# Fitting a nanobody to a bacterial mRNA interferase

This site on a bacterial mRNA interferase poses a mixed chemical problem. Aromatic and aliphatic side chains lie among arginines and exposed stretches of backbone, so a binder must cover a greasy surface while compensating the polar groups it takes away from water. Our binder is a 125-residue nanobody with three binding loops, CDR1 to CDR3. All structures and outcomes here are computed predictions, with no binding measured.

Target sequence: MDARQIPRFGEVWQAELDPAVGHEQAGTRPVIIVSTDGFNQNSSRLVFVAPVTRRDRRNPLHVPISASQSGLRYSSLALCDAVRSISTDRLRFWIGTIDRSVMDEIGDRLRIVLRL

Starting nanobody: DVQLVESGGGSVQAGGSLRLSCAASGKTDDVVVMGWFRQAPGKEREGVAAGNRNDGETYYADSVKGRFTVSLDNAENTVYLQMNSLKPEDTALYYCAALDLRAVGPDVWPAYIYWGQGTQVTVSS

Co-folded model of the target and the binder:
Amino acid sequence: MDARQIPRFGEVWQAELDPAVGHEQAGTRPVIIVSTDGFNQNSSRLVFVAPVTRRDRRNPLHVPISASQSGLRYSSLALCDAVRSISTDRLRFWIGTIDRSVMDEIGDRLRIVLRL
Amino acid sequence: DVQLVESGGGSVQAGGSLRLSCAASGKTDDVVVMGWFRQAPGKEREGVAAGNRNDGETYYADSVKGRFTVSLDNAENTVYLQMNSLKPEDTALYYCAALDLRAVGPDVWPAYIYWGQGTQVTVSS
Repeated sequence: MDARQIPRFGEVWQAELDPAVGHEQAGTRPVIIVSTDGFNQNSSRLVFVAPVTRRDRRNPLHVPISASQSGLRYSSLALCDAVRSISTDRLRFWIGTIDRSVMDEIGDRLRIVLRL
Repeated sequence: DVQLVESGGGSVQAGGSLRLSCAASGKTDDVVVMGWFRQAPGKEREGVAAGNRNDGETYYADSVKGRFTVSLDNAENTVYLQMNSLKPEDTALYYCAALDLRAVGPDVWPAYIYWGQGTQVTVSS
């Protein structure tokens, strides 16, 4: 789906994260939109995202997601310690929507990381 | 390799309806999303609607919400677009698209997008 569409909270998109610097998550991968719909509509084409990985490092800031909870074919993890602002120009294709229960767990981790 | 065959385009007056179909064949096991894009003359291609084959979730561009309905028939590898309350602004070449998303490693998620040939939709005032 076209990046001119405003992405919504909880959506999963295929994104291009290259070029990246240092320890940033890089490459083409799914990301979860974690910014609010209000921010997404009013930002100058910016969203906050949590990247997705299949690598389980047993990190408490990584939220497990079953395939049925994301619309992806594989179980995966949301990287709440790698949340970043990106241009919506990096979003290539809509994939699905994350279950509310998983988004609540992501929210809990972000509250911890960001002392909210 | 995935092949997409579209049908259902045509001309209609404003307020009318059309139904587009797109059947996928070939190596469709890794196709996660099927959907529709459109391109009007002089404009960039934009996403219209899509369905996720794994969970049935749908996506709509804001400009078509409430008027268009996407649906999937996974047994027939087919996506439909029911277009109601058509407006002249909906005039475009409509493309079927299929997203083949496979993970080849924990952080390697190549995405392949297959495209149909497009079917013209023309909405006259």

Numbering is sequential along each chain and follows no antibody scheme. Target residues are always labelled as such, and all others are the binder's. Each variant is compared with the template, the best design so far.

## CDR2 and CDR3 along the target's strands and loops

We begin with Asn52 to Glu and Asp55 to Glu in CDR2, plus Leu99 to Ile in CDR3. Asn52 hydrogen-bonds to the backbone of target Gly71 and Ile95, Asp55 grazes target Ser68, Ser70 and Gly71, and Leu99 rests on target Phe93. Together the substitutions are predicted to make the nanobody bind far worse. No reliable pose emerges. Glutamate cannot donate hydrogen bonds as asparagine does, which makes position 52 a suspect, though its effect is not isolated.

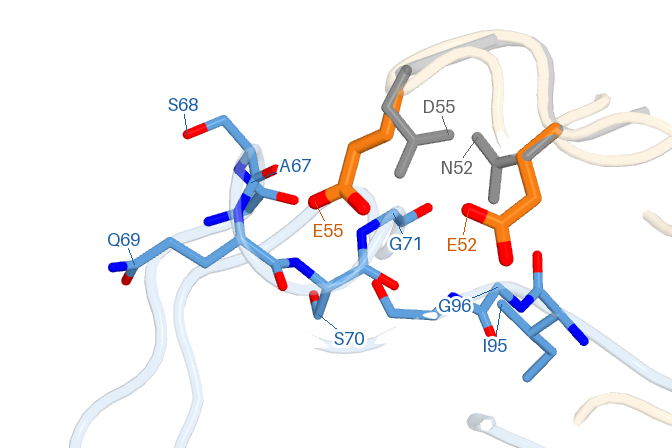
Asn52 to Glu and Asp55 to Glu are laid onto the template's pose near target Ser68, Gly71 and Ile95, with old side chains gray, new ones orange and target residues blue. Only one of the repeated predictions is pictured each time, with dashes for its possible hydrogen bonds; the text follows the consensus of the predictions, so the two can differ.

Asp107 to Ala changes a CDR3 residue that forms salt bridges with target Arg29 and Arg55 and a hydrogen bond with target Thr53. The modelled hold on the target is far looser. The binder can no longer be placed with confidence, probably because a lone methyl group offers too little reach or polarity among these arginines.

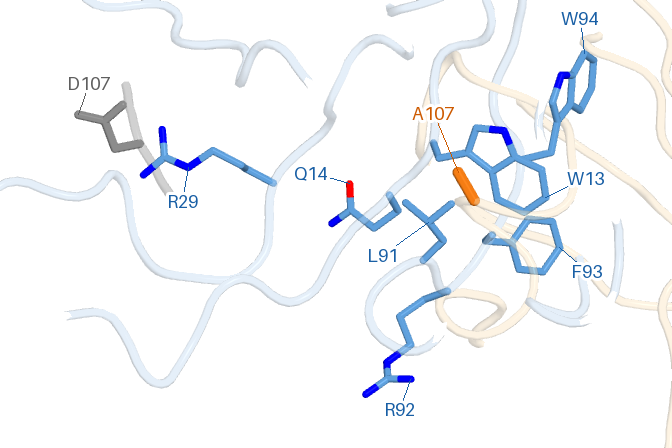
Asp107 to Ala is laid onto the template's pose, with target Gln14, Arg29 and Phe93 drawn.

Asp55 to Thr replaces the CDR2 acid lying loosely against target Ser68, Ser70 and Gly71. The predicted outcome is a gain of affinity, and this variant becomes the template. Thr55 makes little contact itself, but nearby Glu57 now meets target Gly96 and hydrogen-bonds to target Thr97. Removing an unpaired charge may let the loop settle closer.

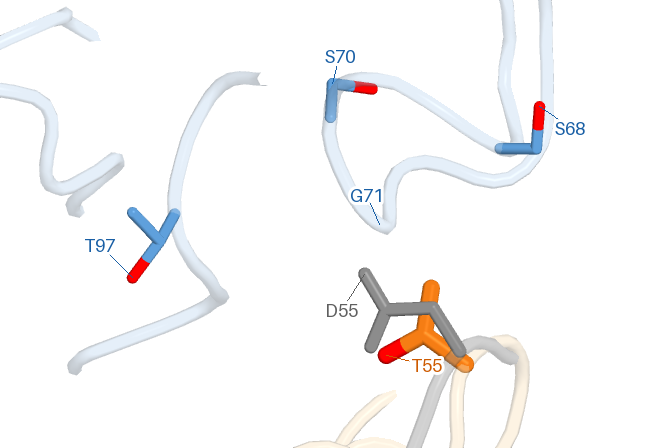
Asp55 to Thr is shown beside target Ser68, Gly71 and Thr97.

Thr55 to Gln lengthens a side chain that only brushes target Ser68 and Gly71. It is computed to be favorable for binding and is carried forward. Gln55 hydrogen-bonds to the backbone of target Ser68 and Thr97 and lies against target Gly71, while Glu57 gives up some of its new contacts. A neutral amide seems well suited to bridging these two stretches of backbone.

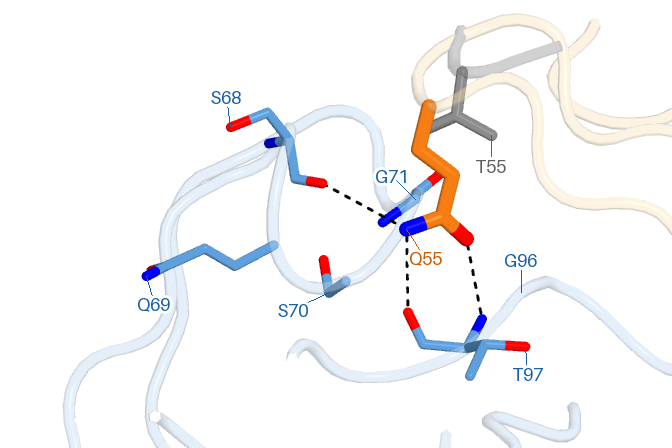
Thr55 to Gln is shown with target Ser68, Gly71 and Thr97.

Trp109 to Phe shrinks a CDR3 ring that contacts target Arg29, Pro30 and Val52 through Arg54. Predicted affinity holds about steady, so the template stays. Phe109 keeps most of this packing and adds target Tyr74, suggesting that a smaller aromatic ring suffices.

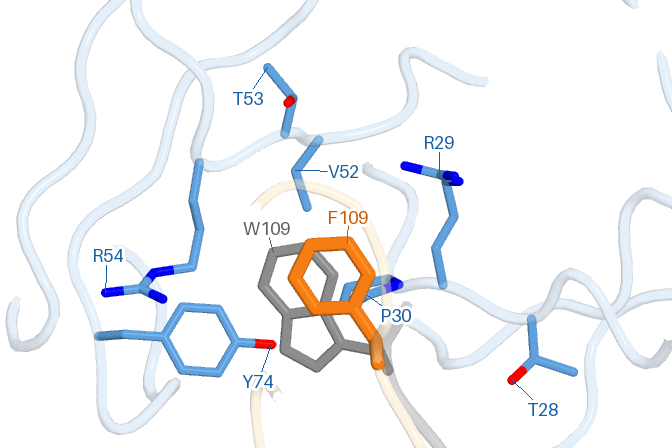
Trp109 to Phe is shown among target Arg29, Pro30, Arg54 and Tyr74.

## Around target Arg73 and Trp94

The next variant combines Asp30 to Arg in CDR1, Glu57 to Asp in CDR2 and Leu101 to Thr in CDR3. Asp30 pairs with target Arg73, Glu57 lies on target Trp94 and Thr97, and Leu101 covers target Ile95. The nanobody is expected to bind worse, and the variant is dropped. Arg30 now puts positive charge beside target Arg73, and Thr101 hardly reaches target Ile95. Repulsion and lost hydrophobic contact could both contribute.

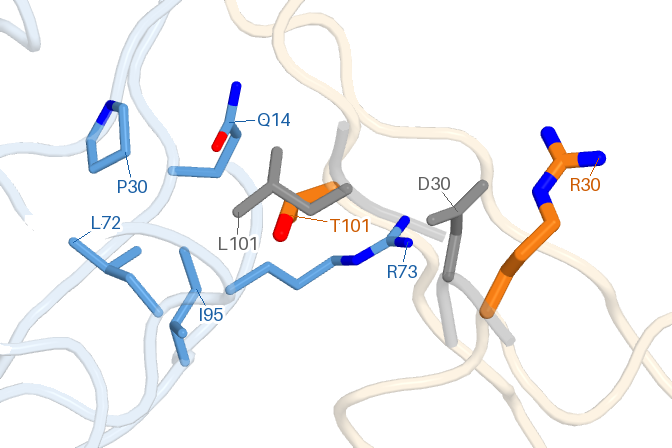
Leu101 to Thr and Asp30 to Arg are shown with target Arg73 and Ile95.

Glu57 to Ser comes with two CDR3 substitutions, Gly105 to Ser and Pro110 to Glu. Glu57 contacts target Trp94 and Thr97, while Gly105 skims target Arg54 and Pro110 skims target Gln14. The modelled hold is tighter, and all three enter the template. Ser57 still touches target Trp94, Ser105 remains peripheral, and Glu110 has no consistent partner. Elsewhere, Val33 gains target Phe93 and the Tyr60 backbone bonds to target Arg8. These contacts do not reveal which substitution helps.

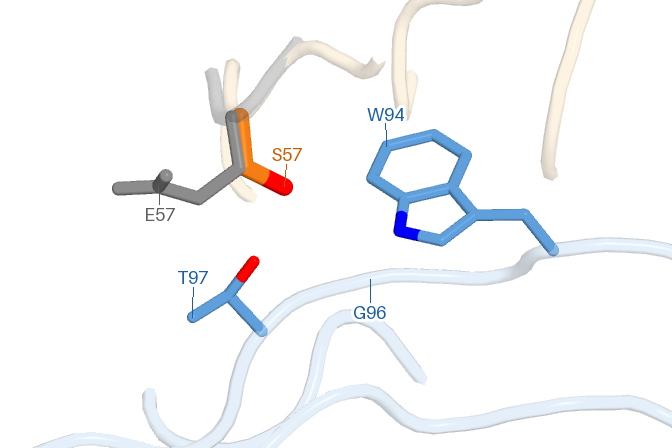
Glu57 to Ser is shown beside target Trp94, Gly96 and Thr97.

Asn52 to Pro alters the residue that bonds to the backbone of target Gly71 and Ile95 while leaning on target Trp94. The prediction is a large loss of affinity, so Asn52 stays. Proline retains the contact with target Trp94 but makes neither hydrogen bond. The missing amide is the likely cause, although proline may also strain the loop.

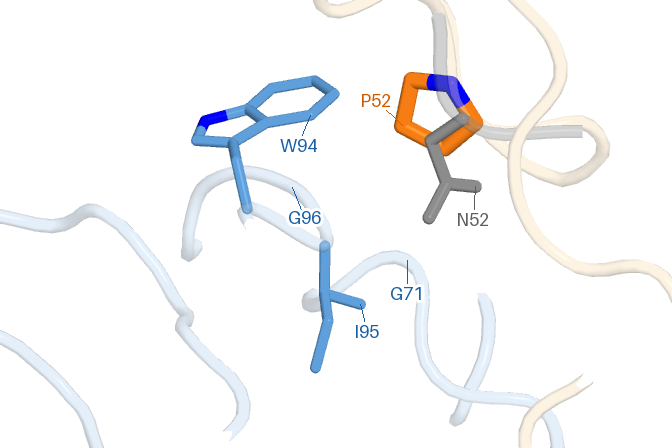
Asn52 to Pro is shown with target Gly71, Trp94 and Ile95.

Ala50 to Met enlarges a CDR2 side chain resting on target Trp94. It is computed to be roughly neutral for binding and is not kept. Met50 also reaches target Phe93, but Asn54 loses its bond to the backbone of target Gly71, perhaps offsetting the extra packing.

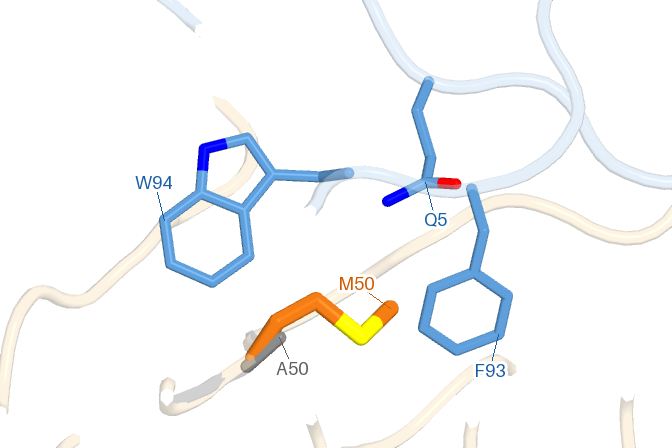
Ala50 to Met is shown against target Phe93 and Trp94.

## The flanks of the binding loops

Gln55 to Asn shortens the amide that links the backbone of target Ser68 and Thr97. Predicted affinity is essentially steady, and Gln55 remains. Asn55 keeps the bond to target Thr97 and sits against target Ser68 and Gly71. Since asparagine is close in size to the original aspartate, a neutral amide probably matters more here than length.

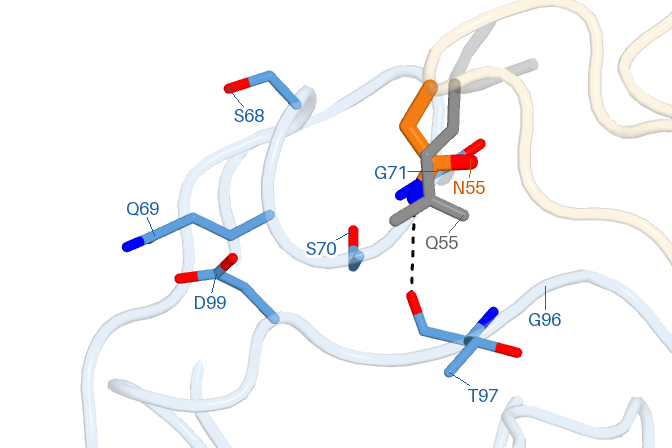
Gln55 to Asn is shown near target Ser68, Gly71 and Thr97.

Ala111 to Val adds bulk where CDR3 meets target Gln14. The nanobody is expected to bind much as before, leaving the template unchanged. Val111 touches target Thr28 as well, so there appears to be spare room but little reward for filling it.

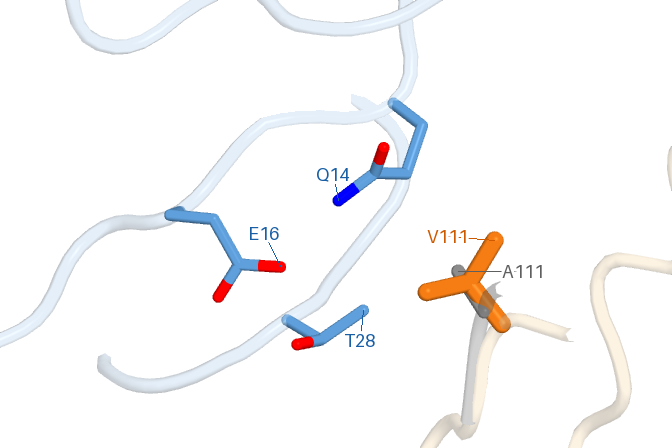
Ala111 to Val is shown beside target Gln14 and Thr28.

Val33 to Ile in CDR1 is joined by Arg102 to Phe and Trp109 to Tyr in CDR3. Val33 covers target Phe93, Trp94 and Ile95, Arg102 grazes target Tyr74, and Trp109 lies on target Arg29, Pro30 and Arg54. The modelled hold is looser, and none is adopted. Ile33 loses target Phe93. Tyr109 makes hydrogen bonds through its backbone but no longer lies against either arginine. Poorer packing at either position may be responsible.

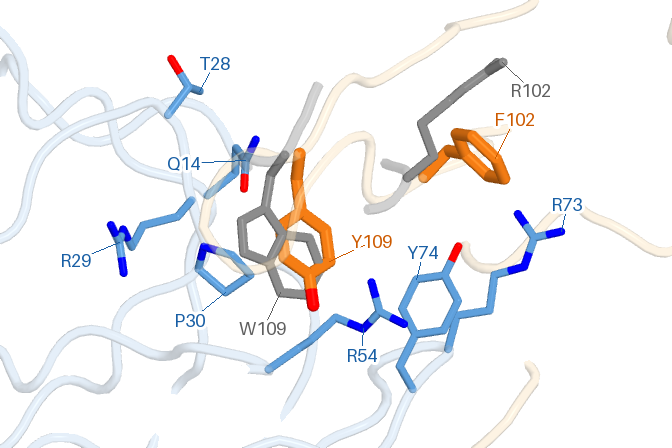
Trp109 to Tyr and Arg102 to Phe are shown with target Arg29, Pro30, Arg54 and Tyr74.

Now consider Asp29 to Thr, Tyr59 to Arg and Leu99 to Ala, one in each loop. Asp29 brushes target Arg73, Tyr59 contacts target Gln5, Ile6, Glu11 and Trp94, and Leu99 touches target Gln14, Phe93 and Ile95. The prediction is no appreciable change in affinity, so the template stands. Arg59 keeps the bond to the backbone of target Ile6 and adds a salt bridge to target Glu11, while Ala99 retains only target Phe93 and Thr29 stays marginal. Gains and losses may cancel.

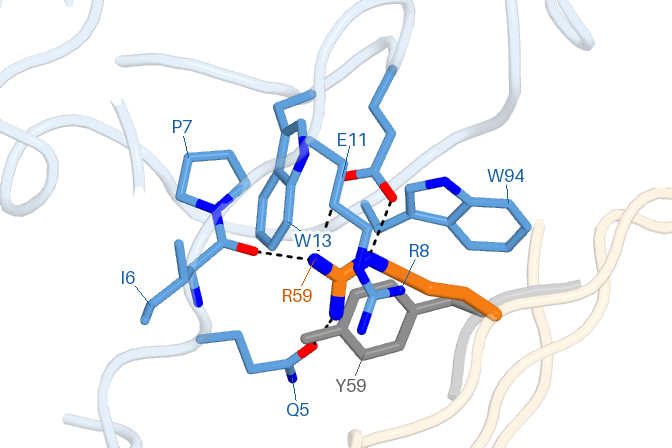
Tyr59 to Arg is shown among target Gln5, Ile6, Arg8, Glu11 and Trp94.

Asn54 to Gln extends a CDR2 amide bonded to the backbone of target Gly71. It is computed to be about neutral for binding and is left behind. Gln54 bonds instead to the backbone of target Ala67 and Leu72, which suggests that this edge offers interchangeable partners.

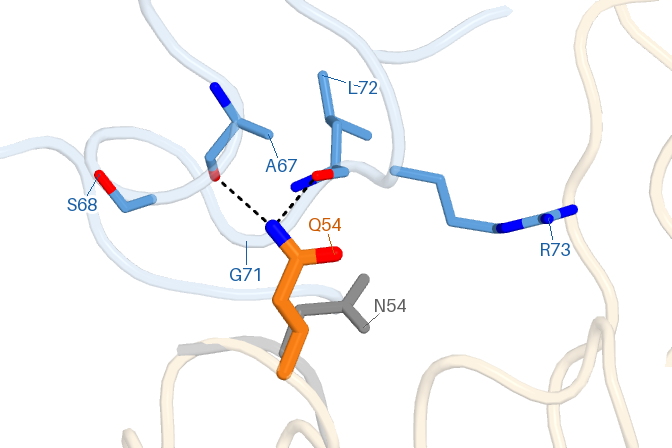
Asn54 to Gln is shown with target Ala67, Gly71 and Leu72.

## CDR3 at target Arg54 and Phe93, with CDR2 alongside

Asn54 to Arg is combined with Leu99 to Phe and Pro106 to Ala. Asn54 bonds to target Gly71, Leu99 contacts target Gln14, Phe93 and Ile95, and the Pro106 backbone bonds to target Thr53, Arg54 and Arg55. Predicted affinity falls, and the template is retained. Arg54 of the binder lies against target Arg73, Phe99 touches only target Phe93, and Ala106 loses the backbone bond to target Arg55. Added positive charge, poorer fit and a more flexible CDR3 are all plausible causes.

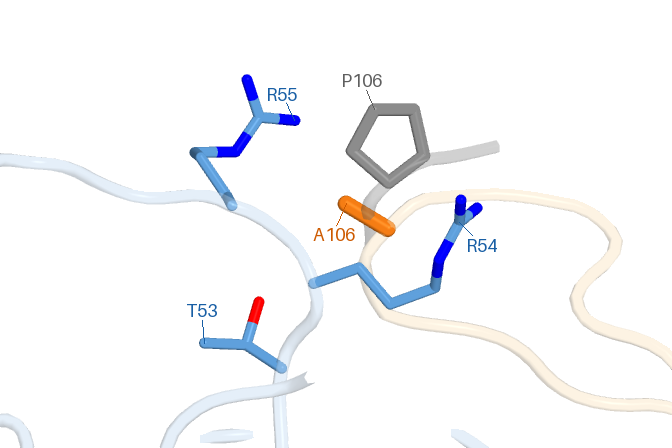
Pro106 to Ala is shown beside target Thr53, Arg54 and Arg55.

Another variant carries Ala50 to Tyr, Ala97 to Arg and Asp107 to Gln. The alanines touch target Trp94 and Phe93, respectively. In this template Asp107 bonds to target Thr53 and, through its backbone, target Arg29, while resting on target Arg55. The nanobody is expected to bind about as well as before, and nothing is carried forward. Tyr50 bonds to target Gln5, Arg97 pairs with target Asp2, and Gln107 keeps only target Arg29. Glutamine may be an adequate replacement where alanine is not, or the other substitutions may mask a cost.

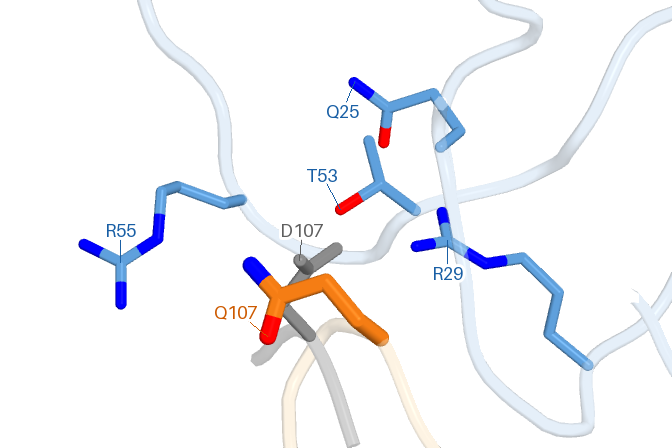
Asp107 to Gln is shown with target Arg29, Thr53 and Arg55.

Gln55 to Thr accompanies Pro106 to Ile and Ile113 to Phe. Gln55 bridges target Ser68 and Thr97, Pro106 runs along target Thr53 to Arg55, and Ile113 meets target Phe93. The modelled hold is looser, so the variant is set aside. Phe113 preserves its contact, but Thr55 and Ile106 both lack their predecessors' hydrogen bonds, and either loss could explain the decline.

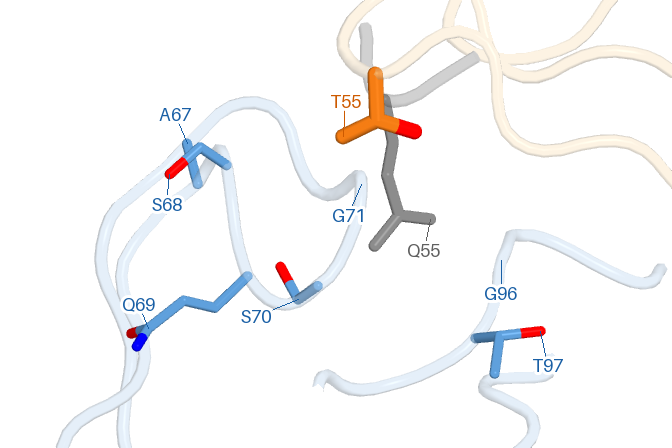
Gln55 to Thr is shown near target Ser68, Gly71 and Thr97.

Asn52 to Thr is tried with Ala103 to Gly and Ala111 to Gly. Asn52 links target Gly71 and Ile95, Ala103 contacts target Arg54 and Tyr74, and Ala111 touches target Gln14. The predicted outcome is a large loss of affinity, and the template stays. There is no dependable pose to inspect. Losing the Asn52 amide would fit the earlier results, though two new glycines could also loosen CDR3.

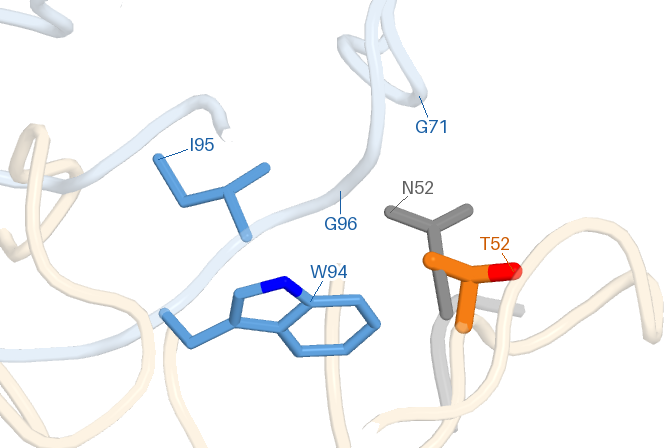
Asn52 to Thr is laid onto the template's pose near target Gly71, Trp94 and Ile95.

## The interface as a whole

The best design carries Asp55 to Gln, Glu57 to Ser, Gly105 to Ser and Pro110 to Glu. It is predicted to bind far better than the starting nanobody, with a confidently modelled interface.

Final nanobody: DVQLVESGGGSVQAGGSLRLSCAASGKTDDVVVMGWFRQAPGKEREGVAAGNRNQGSTYYADSVKGRFTVSLDNAENTVYLQMNSLKPEDTALYYCAALDLRAVSPDVWEAYIYWGQGTQVTVSS

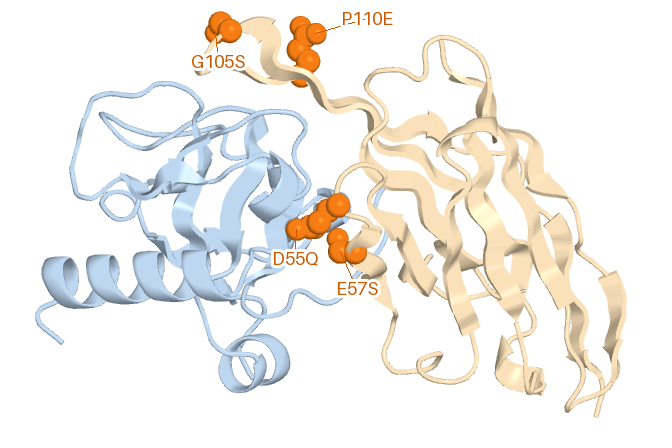
The whole complex is shown with the target pale blue, the binder pale orange and the side chains that differ from the start as orange spheres.

The predictions favor neutral amides in CDR2 that hydrogen-bond to the target's backbone. Asn52 is the clearest case, since every variant lacking it fares far worse. Position 55 does best with Gln or Asn, and position 54 accepts either.

They also favor keeping hydrophobic cover over target Phe93, Trp94 and Ile95, supplied by Val33, Ala50, Tyr59, Leu99 and Ile113. Along target Arg29 and Thr53 to Arg55, the preferred CDR3 has Pro106, a polar residue such as Asp107, and Trp or Phe at 109. Asp30 and the framework residues Glu44 and Asp62 pair with target Arg73, Arg4 and Arg8, respectively.

The main changes to avoid are replacing Asn52 and trimming Asp107 to alanine. Positive charge near target Arg73 and loss of Pro106 also look unfavorable, although both appear only in combined variants. Extra bulk at 50 or 111 adds contact without improving predicted affinity.